# Mutating an antibody Fv against a Caldilineaceae monooxygenase

The target was antibiotic biosynthesis monooxygenase from a Caldilineaceae bacterium.

Target sequence: MTHARFVYVHLQPDKIDNAIALFRHTILPATQEQTGFQGARLLVDRTSAQGVIVTLWESEAAMHATEASGYLGEQLAKLGELFSAPPTRAAYELAISV

Starting heavy and light chains, each numbered sequentially: VH: QVQLTESGPGLVAPSQSLSITCTVSGFSPSRSVFHWVRQPPGKGLEWLVVIVLDGDKSYNSALKSRLSISKDNSKSQVFLKMNSLQTDDTAMYYCARYHDRSYWGQGTTLTVSS VL: DIELTQSPATLSVTPGDSVSLSCRASQSVLIYLHWYQQKSHESPRLLIKYADELESGIPSRFSGSGSGTDFTLSINSVETEDFGMYFCQQLITDPITFGGGTKLEIK

Computed backbone of the complex, before any changes:
């Protein structure tokens, strides 16, 4: 069953476009190598400088493997200079998708 | 093994359009990030455009009005189109896939000459 | 656009010498700078990513350092296969930009 991870990021206001560029150029290319990766979205609110990184995985096991291997921690560390506060995360089963 | 191979017309007259194809093997292009980069003879590298995963794109703003990029996942191909060619578009054109390992094609030469 | 200025433009050395190549950014790129090698008639080859991470398969005589605006590629004991062009690349801001390059040539 497809699972989604939401990573809630708190960006510095002047770093939103840098985060978008880095997500495109560094995070997504690395993510394509992770077993079970199904897709991603980056959502931003430019007024609050809040963002959400959504990644989709073919199974809960595939999603958790990226945490257990240290992959998720490594990717978040690469963006650390752009954050105003530590990120948080939650995971969900993808029950309906259109 | 990962391979990228560019192919294009070689010689094109000014004001015409370019279409260059990057053919990929060893991985699925639908789950990859591809760049086009060019290098004029004896000069440095100029980034043109990127296409990601589900078709998100970002263009070099100086060239955006003349560029388009697309994929055909069933043929394992990425396409670059450029309109209104001029002589200063003469360059080697590379497709590249970036991730933890960087892969570049061998490049294809475009000459824009009357 | 972020301009990357590389110096020197040309560096002539004898195999066995140790060298440093400079890349300076017009504004901070934090750690988001890569180094490439390009030999004559070849496509670019990634050497160093994120300022100081050696790419898999690259000899340990290559190393990178720096952050912000000032970056250095170091080659400890240059070998004959190392001659060619070296480019830096920033990835923090679109458009992605490259430095003008440093030519490493045999003295």
């Amino acid at each position: 069953m497809t699972h989604a991870r939401f990573v809630y990021v708190h960006l510095q206001p002047d770093k939103i476009d840098n985060a978008i560029a880095l997500f495109r150029h560094t995070i997504l290319p690395a993510t394509q190598e992770q077993t079970g990766f199904q897709g991603a979205r980056l959502l931003v609110d430019r007024t609050s400088a809040q963002g959400v990184i959504v990644t989709l995985w073919e199974s809960e096991a595939a999603m958790h493997a990226t945490e257990a291997s240290g992959y998720l921690g490594e990717q978040l560390a690469k963006l650390g200079e752009l954050f105003s506060a530590p990120p948080t995360r939650a995971a969900y089963e993808l029950a309906i998708s259109v | 093994q990962v391979q990228l191979t560019e192919s294009g017309p070689g010689l094109v007259a000014p004001s015409q359009s370019l279409s260059i194809t990057c053919t990929v093997s060893g991985f699925s292009p639908s789950r990859s990030v591809f760049h086009w980069v060019r290098q004029p003879p004896g000069k440095g590298l100029e980034w043109l455009v990127v296409i990601v995963l589900d078709g998100d794109k970002s263009y070099n703003s100086a060239l955006k009005s003349r560029l388009s990029i697309s994929k055909d996942n069933s043929k394992s191909q990425v396409f670059l189109k450029m309109n209104s060619l001029q002589t200063d578009d003469t360059a080697m054109y590379y497709c590249a896939r970036y991730h933890d390992r960087s892969y570049w094609g061998q490049g294809t030469t475009l000459t824009v000459s009357s | 656009d972020i301009e990357l200025t590389q110096s020197p433009a040309t560096l002539s050395v004898t195999p066995g010498d140790s060298v440093s190549l400079s890349c300076r950014a017009s504004q901070s790129v934090l750690i988001y700078l890569h180094w490439y090698q390009q030999k004559s008639h070849e496509s670019p080859r990634l050497l160093i990513k994120y300022a100081d991470e050696l790419e898999s398969g690259i000899p340990s005589r290559f190393s990178g350092s720096g952050s912000g605006t000032d970056f250095t590629l170091s080659i400890n004991s240059v070998e004959t296969e190392d001659f060619g062009m070296y480019f830096c690349q920033q990835l923090i801001t679109d458009p992605i930009t490259f430095g003008g390059g440093t030519k490493l040539e045999i003295k």

All structures and binding effects described here were predicted by computation, not measured.

## Light Leu30→Ile + Ile92→Tyr

Light Leu30 lay against target Glu81, while light Ile92 packed on target Asn18 and Leu22 and hydrogen-bonded to Asn18 through its backbone. We would expect this mutant to bind more strongly than the starting design, and it became the parent, the design on which further mutations were made.

The new residues kept the same contacts, so these did not explain the gain. The tyrosine ring may have covered the target's helix more fully, but neither mutation was tested alone.

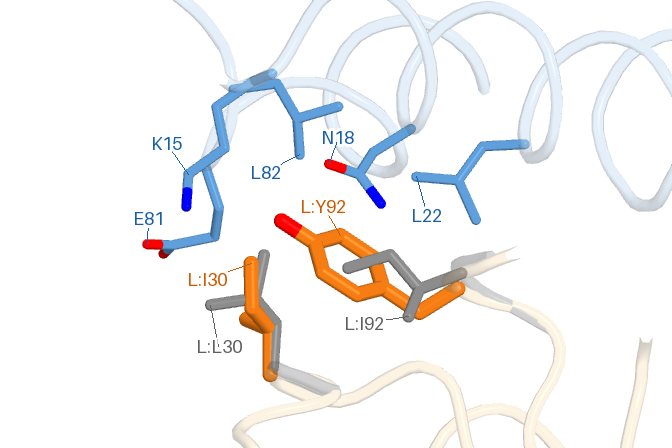
Light Ile92→Tyr and Leu30→Ile near target Lys15, Asn18, Leu22, Glu81 and Leu82, with old side chains gray, new ones orange and target residues blue. Here and below, any dashes link polar atoms that lie close in one sampled model; the text goes by what most predictions agree on, which may be fewer bonds.

## Heavy Tyr98→Gln + Asp100→Gly + light Leu91→Ser + Thr93→Ser

Heavy Tyr98 grazed target Pro29, and heavy Asp100 had no lasting contact. Light Leu91 packed on target Thr26, and light Thr93 hydrogen-bonded to target Asn18. Together the mutations seemed to enhance predicted affinity, and all were carried forward.

Gln98 and the serines only brushed the target, Gly100 made no stable contact, and light Tyr50 lost its packing on target Lys78. Smaller side chains may have relieved crowding, and removing Asp100 may have helped near the acidic target Glu33, but the contacts offered no clear explanation.

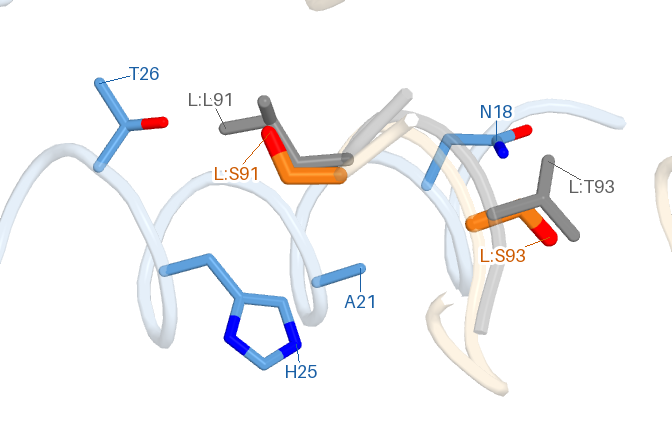
Light Leu91→Ser and Thr93→Ser beside target Asn18, Ala21, His25 and Thr26.

## Heavy Arg31→Phe + light Ser93→Ala

Heavy Arg31 hydrogen-bonded through its backbone to target Gln32 and also bonded to the backbone of target Phe37. Light Ser93 skimmed target Asn18 and Ala21. The mutant was predicted to grip the target less firmly than the parent and was dropped.

Phe31 lost those hydrogen bonds and only grazed target Gln32 and Gln38, while Ala93 sat much as serine had. A greasy ring may have suited this polar edge poorly, though the lost serine hydroxyl could also have mattered.

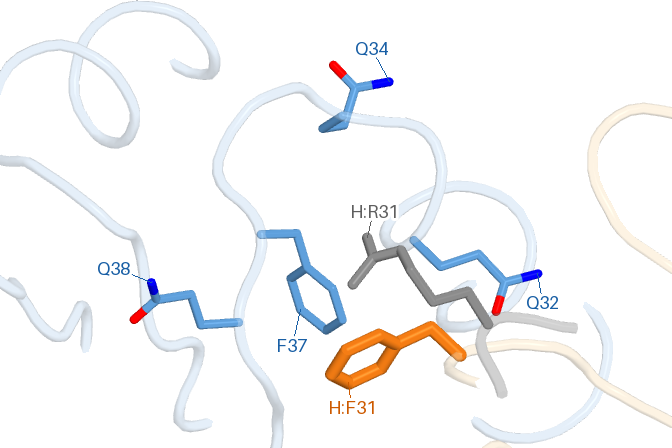
Heavy Arg31→Phe near target Gln32, Gln34, Phe37 and Gln38.

## Heavy Phe34→Leu + light Ile30→Ser + Tyr32→Phe + Ile96→Leu

Heavy Phe34 had no consistent target contact. In the light chain, Ile30 rested on target Glu81, Ile96 on target His25, and Tyr32 on target Leu22, with a hydrogen bond to the backbone of target Lys78. By the model's reckoning this mutant was a stronger binder, and it became the parent.

Ser30 now hydrogen-bonded to Glu81, plausibly a better partner for a carboxylate than a hydrocarbon side chain. Phe32 gave up its hydrogen bond but packed on Leu22 and Lys78, whose long stem can support a ring. Leu96 stayed on His25, and heavy Leu34 made no contact. Heavy Val50 gained packing on His25, and light Tyr50 on Lys78. The credit belonged to the set as a whole.

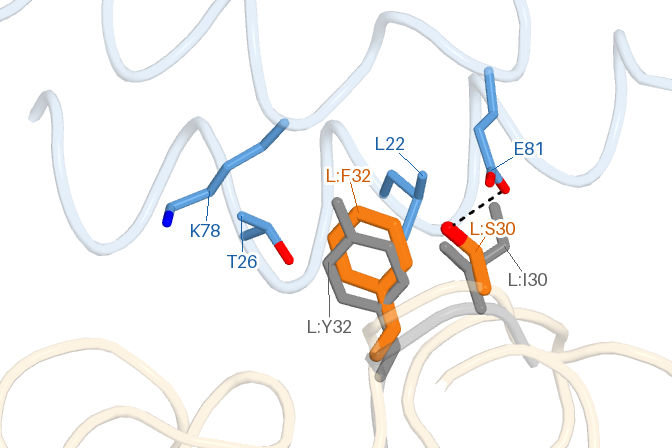
Light Tyr32→Phe and Ile30→Ser with target Leu22, Thr26, Lys78 and Glu81.

## Heavy Arg31→Phe + Gln98→Met + light Glu53→Ala + Tyr92→His

Heavy Arg31 bonded to the backbone of target Gln32 and Phe37, and heavy Gln98 brushed target His25 and Pro29. Light Glu53 formed a salt bridge with target Lys78. Light Tyr92 now hydrogen-bonded to target Lys15 and Asn18 and packed on Asn18, Leu22 and Leu82. With these mutations, the modelled complex appeared far less stable, so the parent stayed.

The salt bridge vanished, His92 kept only packing on Asn18, Met98 lost touch, and Phe31 leaned on target Gln38. New hydrogen bonds from heavy His99, heavy Arg101 and light Ser93 apparently could not offset these losses.

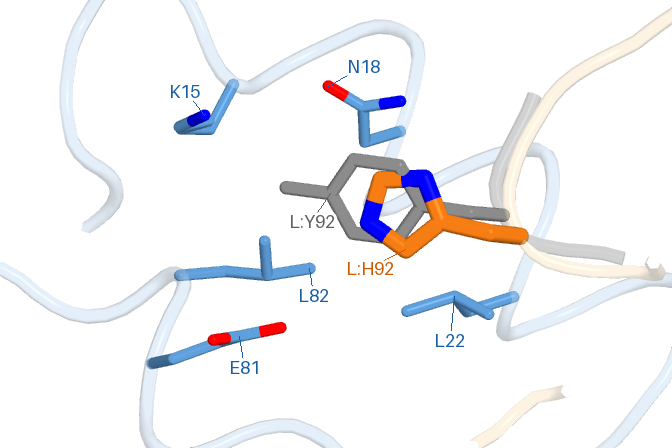
Light Tyr92→His among target Lys15, Asn18, Leu22, Glu81 and Leu82.

## Light Asp94→Gly + Leu96→Ala

Light Asp94 formed a salt bridge with target Arg24 and a hydrogen bond with target His25, on which light Leu96 also packed. The mutant performed far worse than the parent in the prediction and was discarded.

It could not be placed reliably on the target, so no new contacts could be read. Removing the charge and the neighbouring packing together probably dismantled a central anchor.

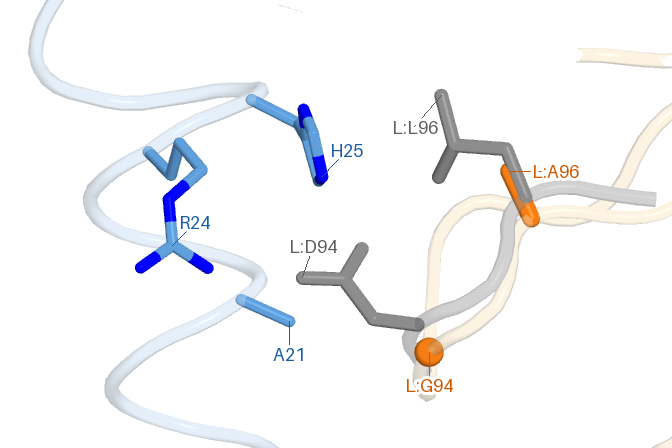
Light Asp94→Gly and Leu96→Ala, laid onto the parent's pose, near target Ala21, Arg24 and His25.

## Light Glu55→Val

Light Glu55 had no persistent contact with the target. We would expect binding about on par with the parent's, and the mutation was not kept.

Valine made no contact either. The position probably lay too far from the interface for its charge to matter much.

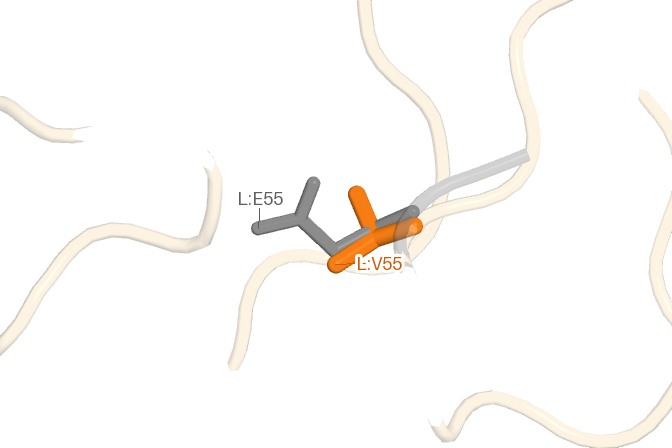
Light Glu55→Val, with no target residue near enough to draw.

## Heavy Asp54→Ser + Ser58→Gly

Heavy Ser58 packed on target Arg24, whereas heavy Asp54 had no regular partner. The pair seemed to diminish predicted affinity greatly and was rejected.

Gly58 hardly reached Arg24, and Ser54 found no partner, although light Ile31 gained packing on target Lys78. Glycine may have removed support for Arg24 and loosened the binder's backbone. Losing a negative charge in this region could also have contributed.

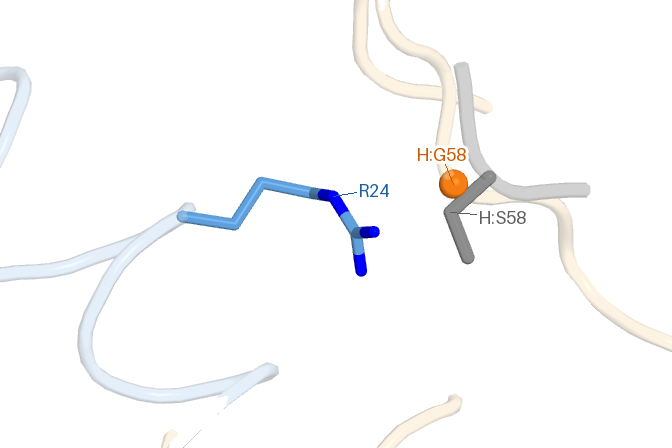
Heavy Ser58→Gly beside target Arg24.

## Heavy Ser58→Ile

Here the serine against target Arg24 was changed alone. The mutant was predicted to hold the target less firmly, so the parent was retained.

Ile58 still packed on Arg24, but heavy Val50 no longer did. The branched side chain may have nudged the arginine out of place. With the glycine result, this suggested a position that needed a side chain, but a small, polar one.

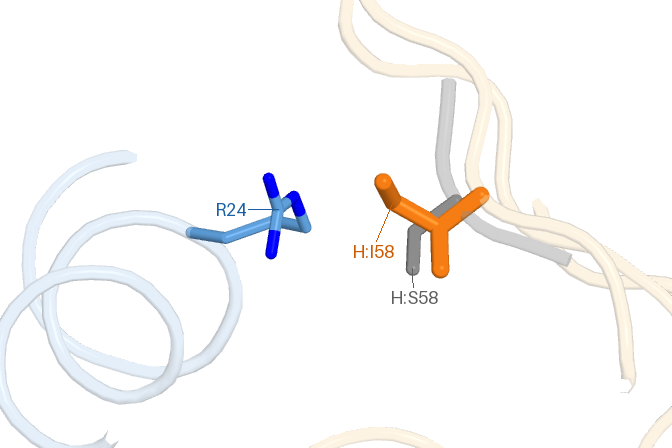
Heavy Ser58→Ile against target Arg24.

## Heavy Arg31→His + light Tyr92→His

Heavy Arg31 bonded to the backbone of target Gln32 and Phe37, while light Tyr92 spanned target Lys15, Asn18, Leu22 and Leu82. The model rated this mutant a far weaker binder, and it was set aside.

His31 merely grazed Gln32. His92 again kept only packing on Asn18, and light Ser93 again picked up a hydrogen bond there. Histidine was probably too short and polar to reach the lysine and cover the leucines, though its effect was never isolated.

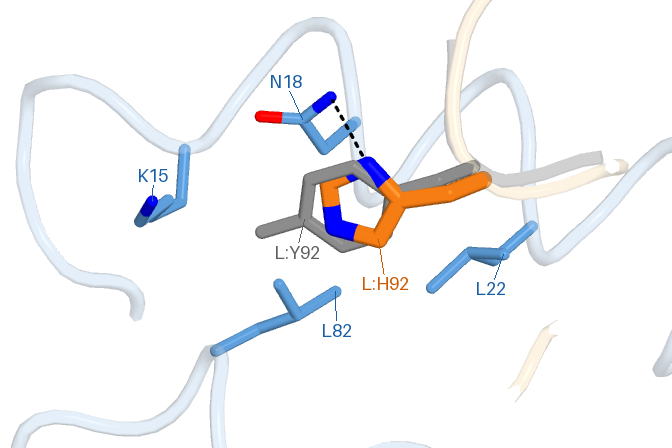
Light Tyr92→His near target Lys15, Asn18, Leu22 and Leu82.

## Light Asp94→Glu

Light Asp94 held target Arg24 by a salt bridge and target His25 by a hydrogen bond. With glutamate, the modelled complex appeared more stable, and this mutant became the parent.

Glu94 kept both interactions and added packing on target Ala21 and His25. Its extra methylene probably let it lie along the helix while still presenting the charge. As a lone mutation, it could be credited with the predicted gain.

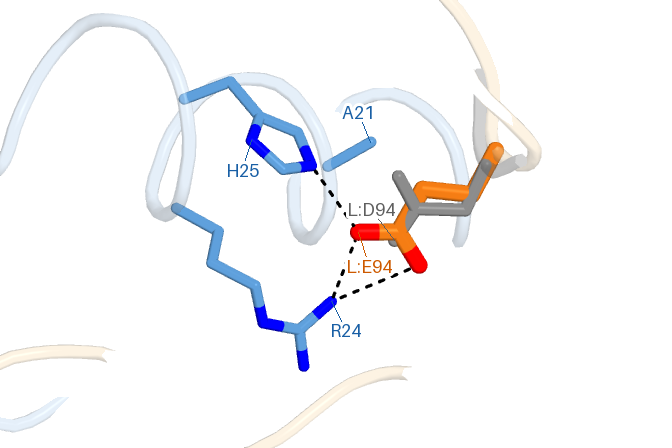
Light Asp94→Glu with target Ala21, Arg24 and His25.

## Heavy Arg31→Tyr + Val52→Leu + light Glu53→Val + Tyr92→Trp

Heavy Arg31 bonded to the backbone of target Gln32, and heavy Val52 packed on target Arg24. Light Glu53 paired with target Lys78, and light Tyr92 engaged target Lys15, Asn18 and Leu22. The mutant's predicted performance was far worse than the parent's, and it was dropped.

Leu52 added packing on target Leu28, Trp92 added packing on target Lys15 and Leu82, and Tyr31 bonded to Gln32 through its own backbone. However, the salt bridge to Lys78 and the hydrogen bond to Lys15 disappeared. Extra hydrophobic contact apparently could not replace those polar pairings, although the added bulk may itself have been costly.

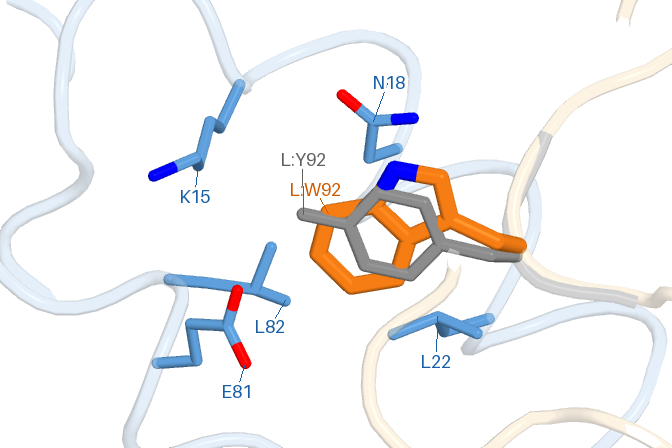
Light Tyr92→Trp among target Lys15, Asn18, Leu22, Glu81 and Leu82.

## Heavy Val33→Gly

Heavy Val33 packed on target Pro29. We would expect weaker binding from this mutant, and the parent stayed.

Gly33 left Pro29 and only brushed target Gln32. Heavy Val50 lost its packing on target Arg24, and heavy Arg31 rearranged its bond to Gln32. Valine probably both covered the nonpolar proline ring and steadied its own loop.

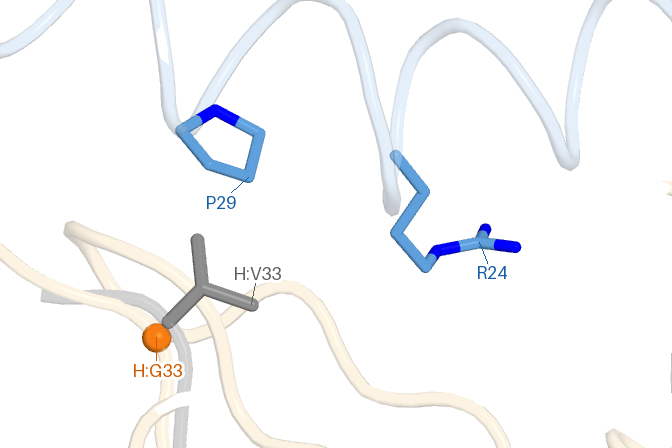
Heavy Val33→Gly near target Arg24 and Pro29.

## Heavy Arg31→Lys + light Glu94→Asp

Heavy Arg31 bonded to the backbone of target Gln32, and light Glu94 engaged target Ala21, Arg24 and His25. These conservative changes seemed to lower predicted affinity and were not kept.

Asp94 retained the polar interactions but lost the packing. Lys31 bonded to Gln32 through its backbone, and heavy His99 lost its hydrogen bond to that residue. Reversing the earlier gain at light 94 could account for the decline, though lysine may have contributed.

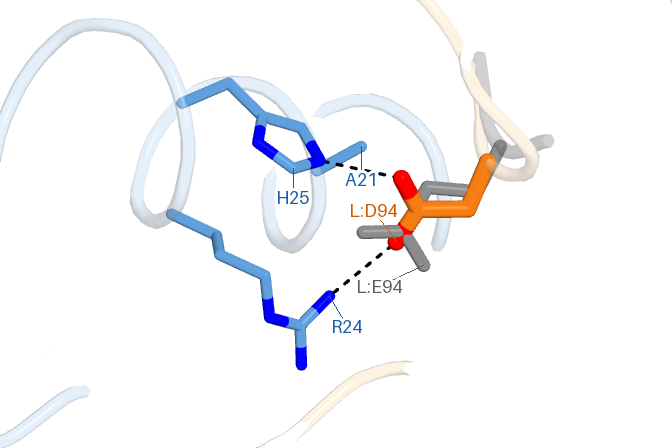
Light Glu94→Asp beside target Ala21, Arg24 and His25.

## Heavy Val33→Gly + Gln98→Leu + His99→Asn + light Glu94→Asp

Heavy Val33 packed on target Pro29, which heavy Gln98 grazed. Heavy His99 hydrogen-bonded to target Gln32 and Glu33, and light Glu94 lay across target Ala21, Arg24 and His25. The mutant was predicted to grip far less firmly and was rejected.

Gly33 and Asp94 shed packing as before, and Leu98 still only grazed Pro29. Asn99 traded its hydrogen bonds for packing on His25. Heavy Gly100 lost its backbone bond to Glu33 and heavy Val50 left Arg24 and His25, although heavy Leu53 gained target Leu28. Changes already known to be unfavorable were probably compounded by the loss of His99.

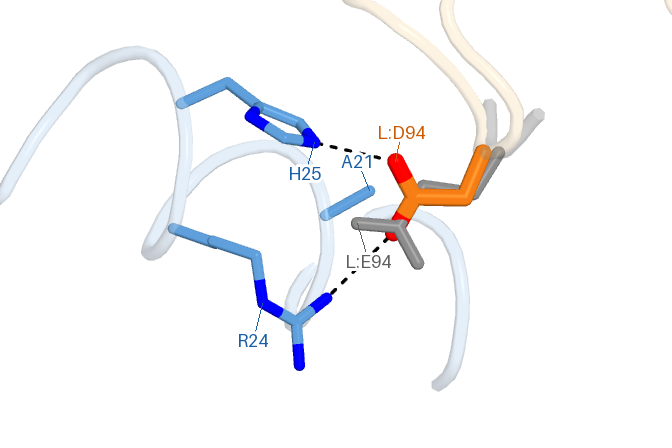
Light Glu94→Asp with target Ala21, Arg24 and His25.

## Heavy Arg31→Asn

Heavy Arg31 hydrogen-bonded to the backbone of target Gln32. By the model's reckoning the mutant was about as good a binder as the parent, which was retained.

Asn31 scarcely touched Gln32, but heavy Leu53 gained packing on target Leu28 and heavy Asp54 formed a salt bridge with target Arg41, perhaps compensating. Arginine was therefore not essential, and its loss alone need not have explained the earlier declines.

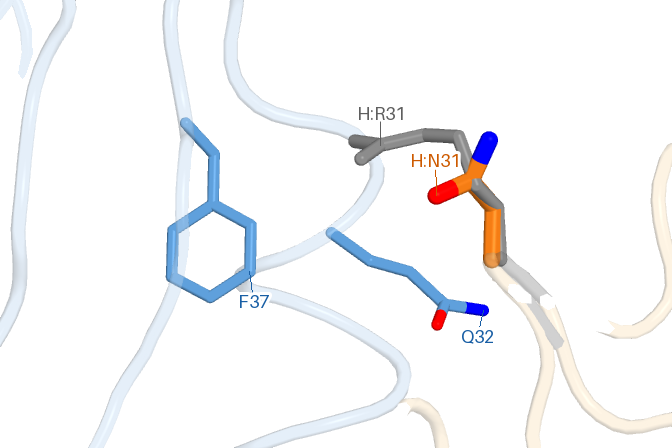
Heavy Arg31→Asn near target Gln32 and Phe37.

## The best design overall

The best design was the parent established by light Asp94→Glu. Relative to the start, it carried heavy Phe34→Leu + Tyr98→Gln + Asp100→Gly and light Leu30→Ser + Tyr32→Phe + Leu91→Ser + Ile92→Tyr + Thr93→Ser + Asp94→Glu + Ile96→Leu. It was predicted to bind far better than the starting design, with a confidently modelled interface.

Its sequence: VH: QVQLTESGPGLVAPSQSLSITCTVSGFSPSRSVLHWVRQPPGKGLEWLVVIVLDGDKSYNSALKSRLSISKDNSKSQVFLKMNSLQTDDTAMYYCARQHGRSYWGQGTTLTVSS VL: DIELTQSPATLSVTPGDSVSLSCRASQSVSIFLHWYQQKSHESPRLLIKYADELESGIPSRFSGSGSGTDFTLSINSVETEDFGMYFCQQSYSEPLTFGGGTKLEIK

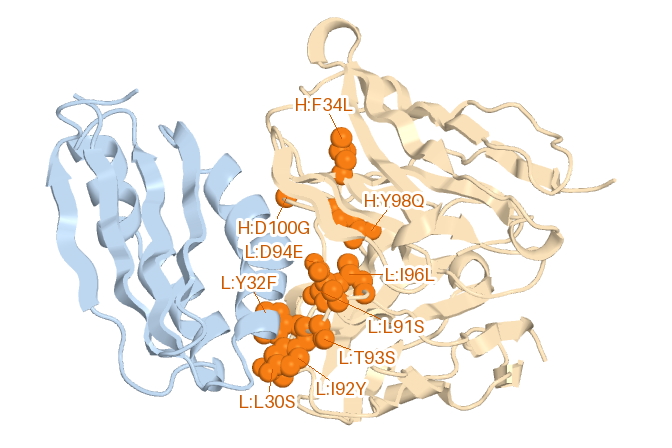
The whole final complex, with the target pale blue, the binder pale orange and side chains that differ from the start shown as orange spheres.

## What this target wants from a binder

The predictions favored a firm hold on target Arg24 and His25. Light 94 did best as glutamate, which combined charge with packing. It was supported by the salt bridge from heavy Asp56, by nonpolar heavy Val50, Val52 and light Leu96, and by small, polar heavy Ser58. Further along, heavy Val33 covered target Pro29, and heavy His99 and the backbone of Gly100 supplied hydrogen bonds at target Gln32 and Glu33.

The favored designs also had tyrosine at light 92, bonding to target Lys15 and Asn18 while covering Leu22. Aromatic light Phe32 and Tyr50 packed around target Thr26 and Lys78, acidic light Glu53 paired with that lysine, and light Ser30 offered a hydroxyl to target Glu81. These preferences were less certain, because none was tested alone.

The predictions argued against glycine at heavy 33, isoleucine at heavy 58, and shortening light 94, especially along with light 96. Combinations that removed heavy Ser58, heavy His99, light Glu53 or light Tyr92, or put a ring at heavy 31, also fared poorly. Valine at light 55 and asparagine at heavy 31 were tolerated. Overall, the predictions favored side chains that added packing while preserving their polar partners.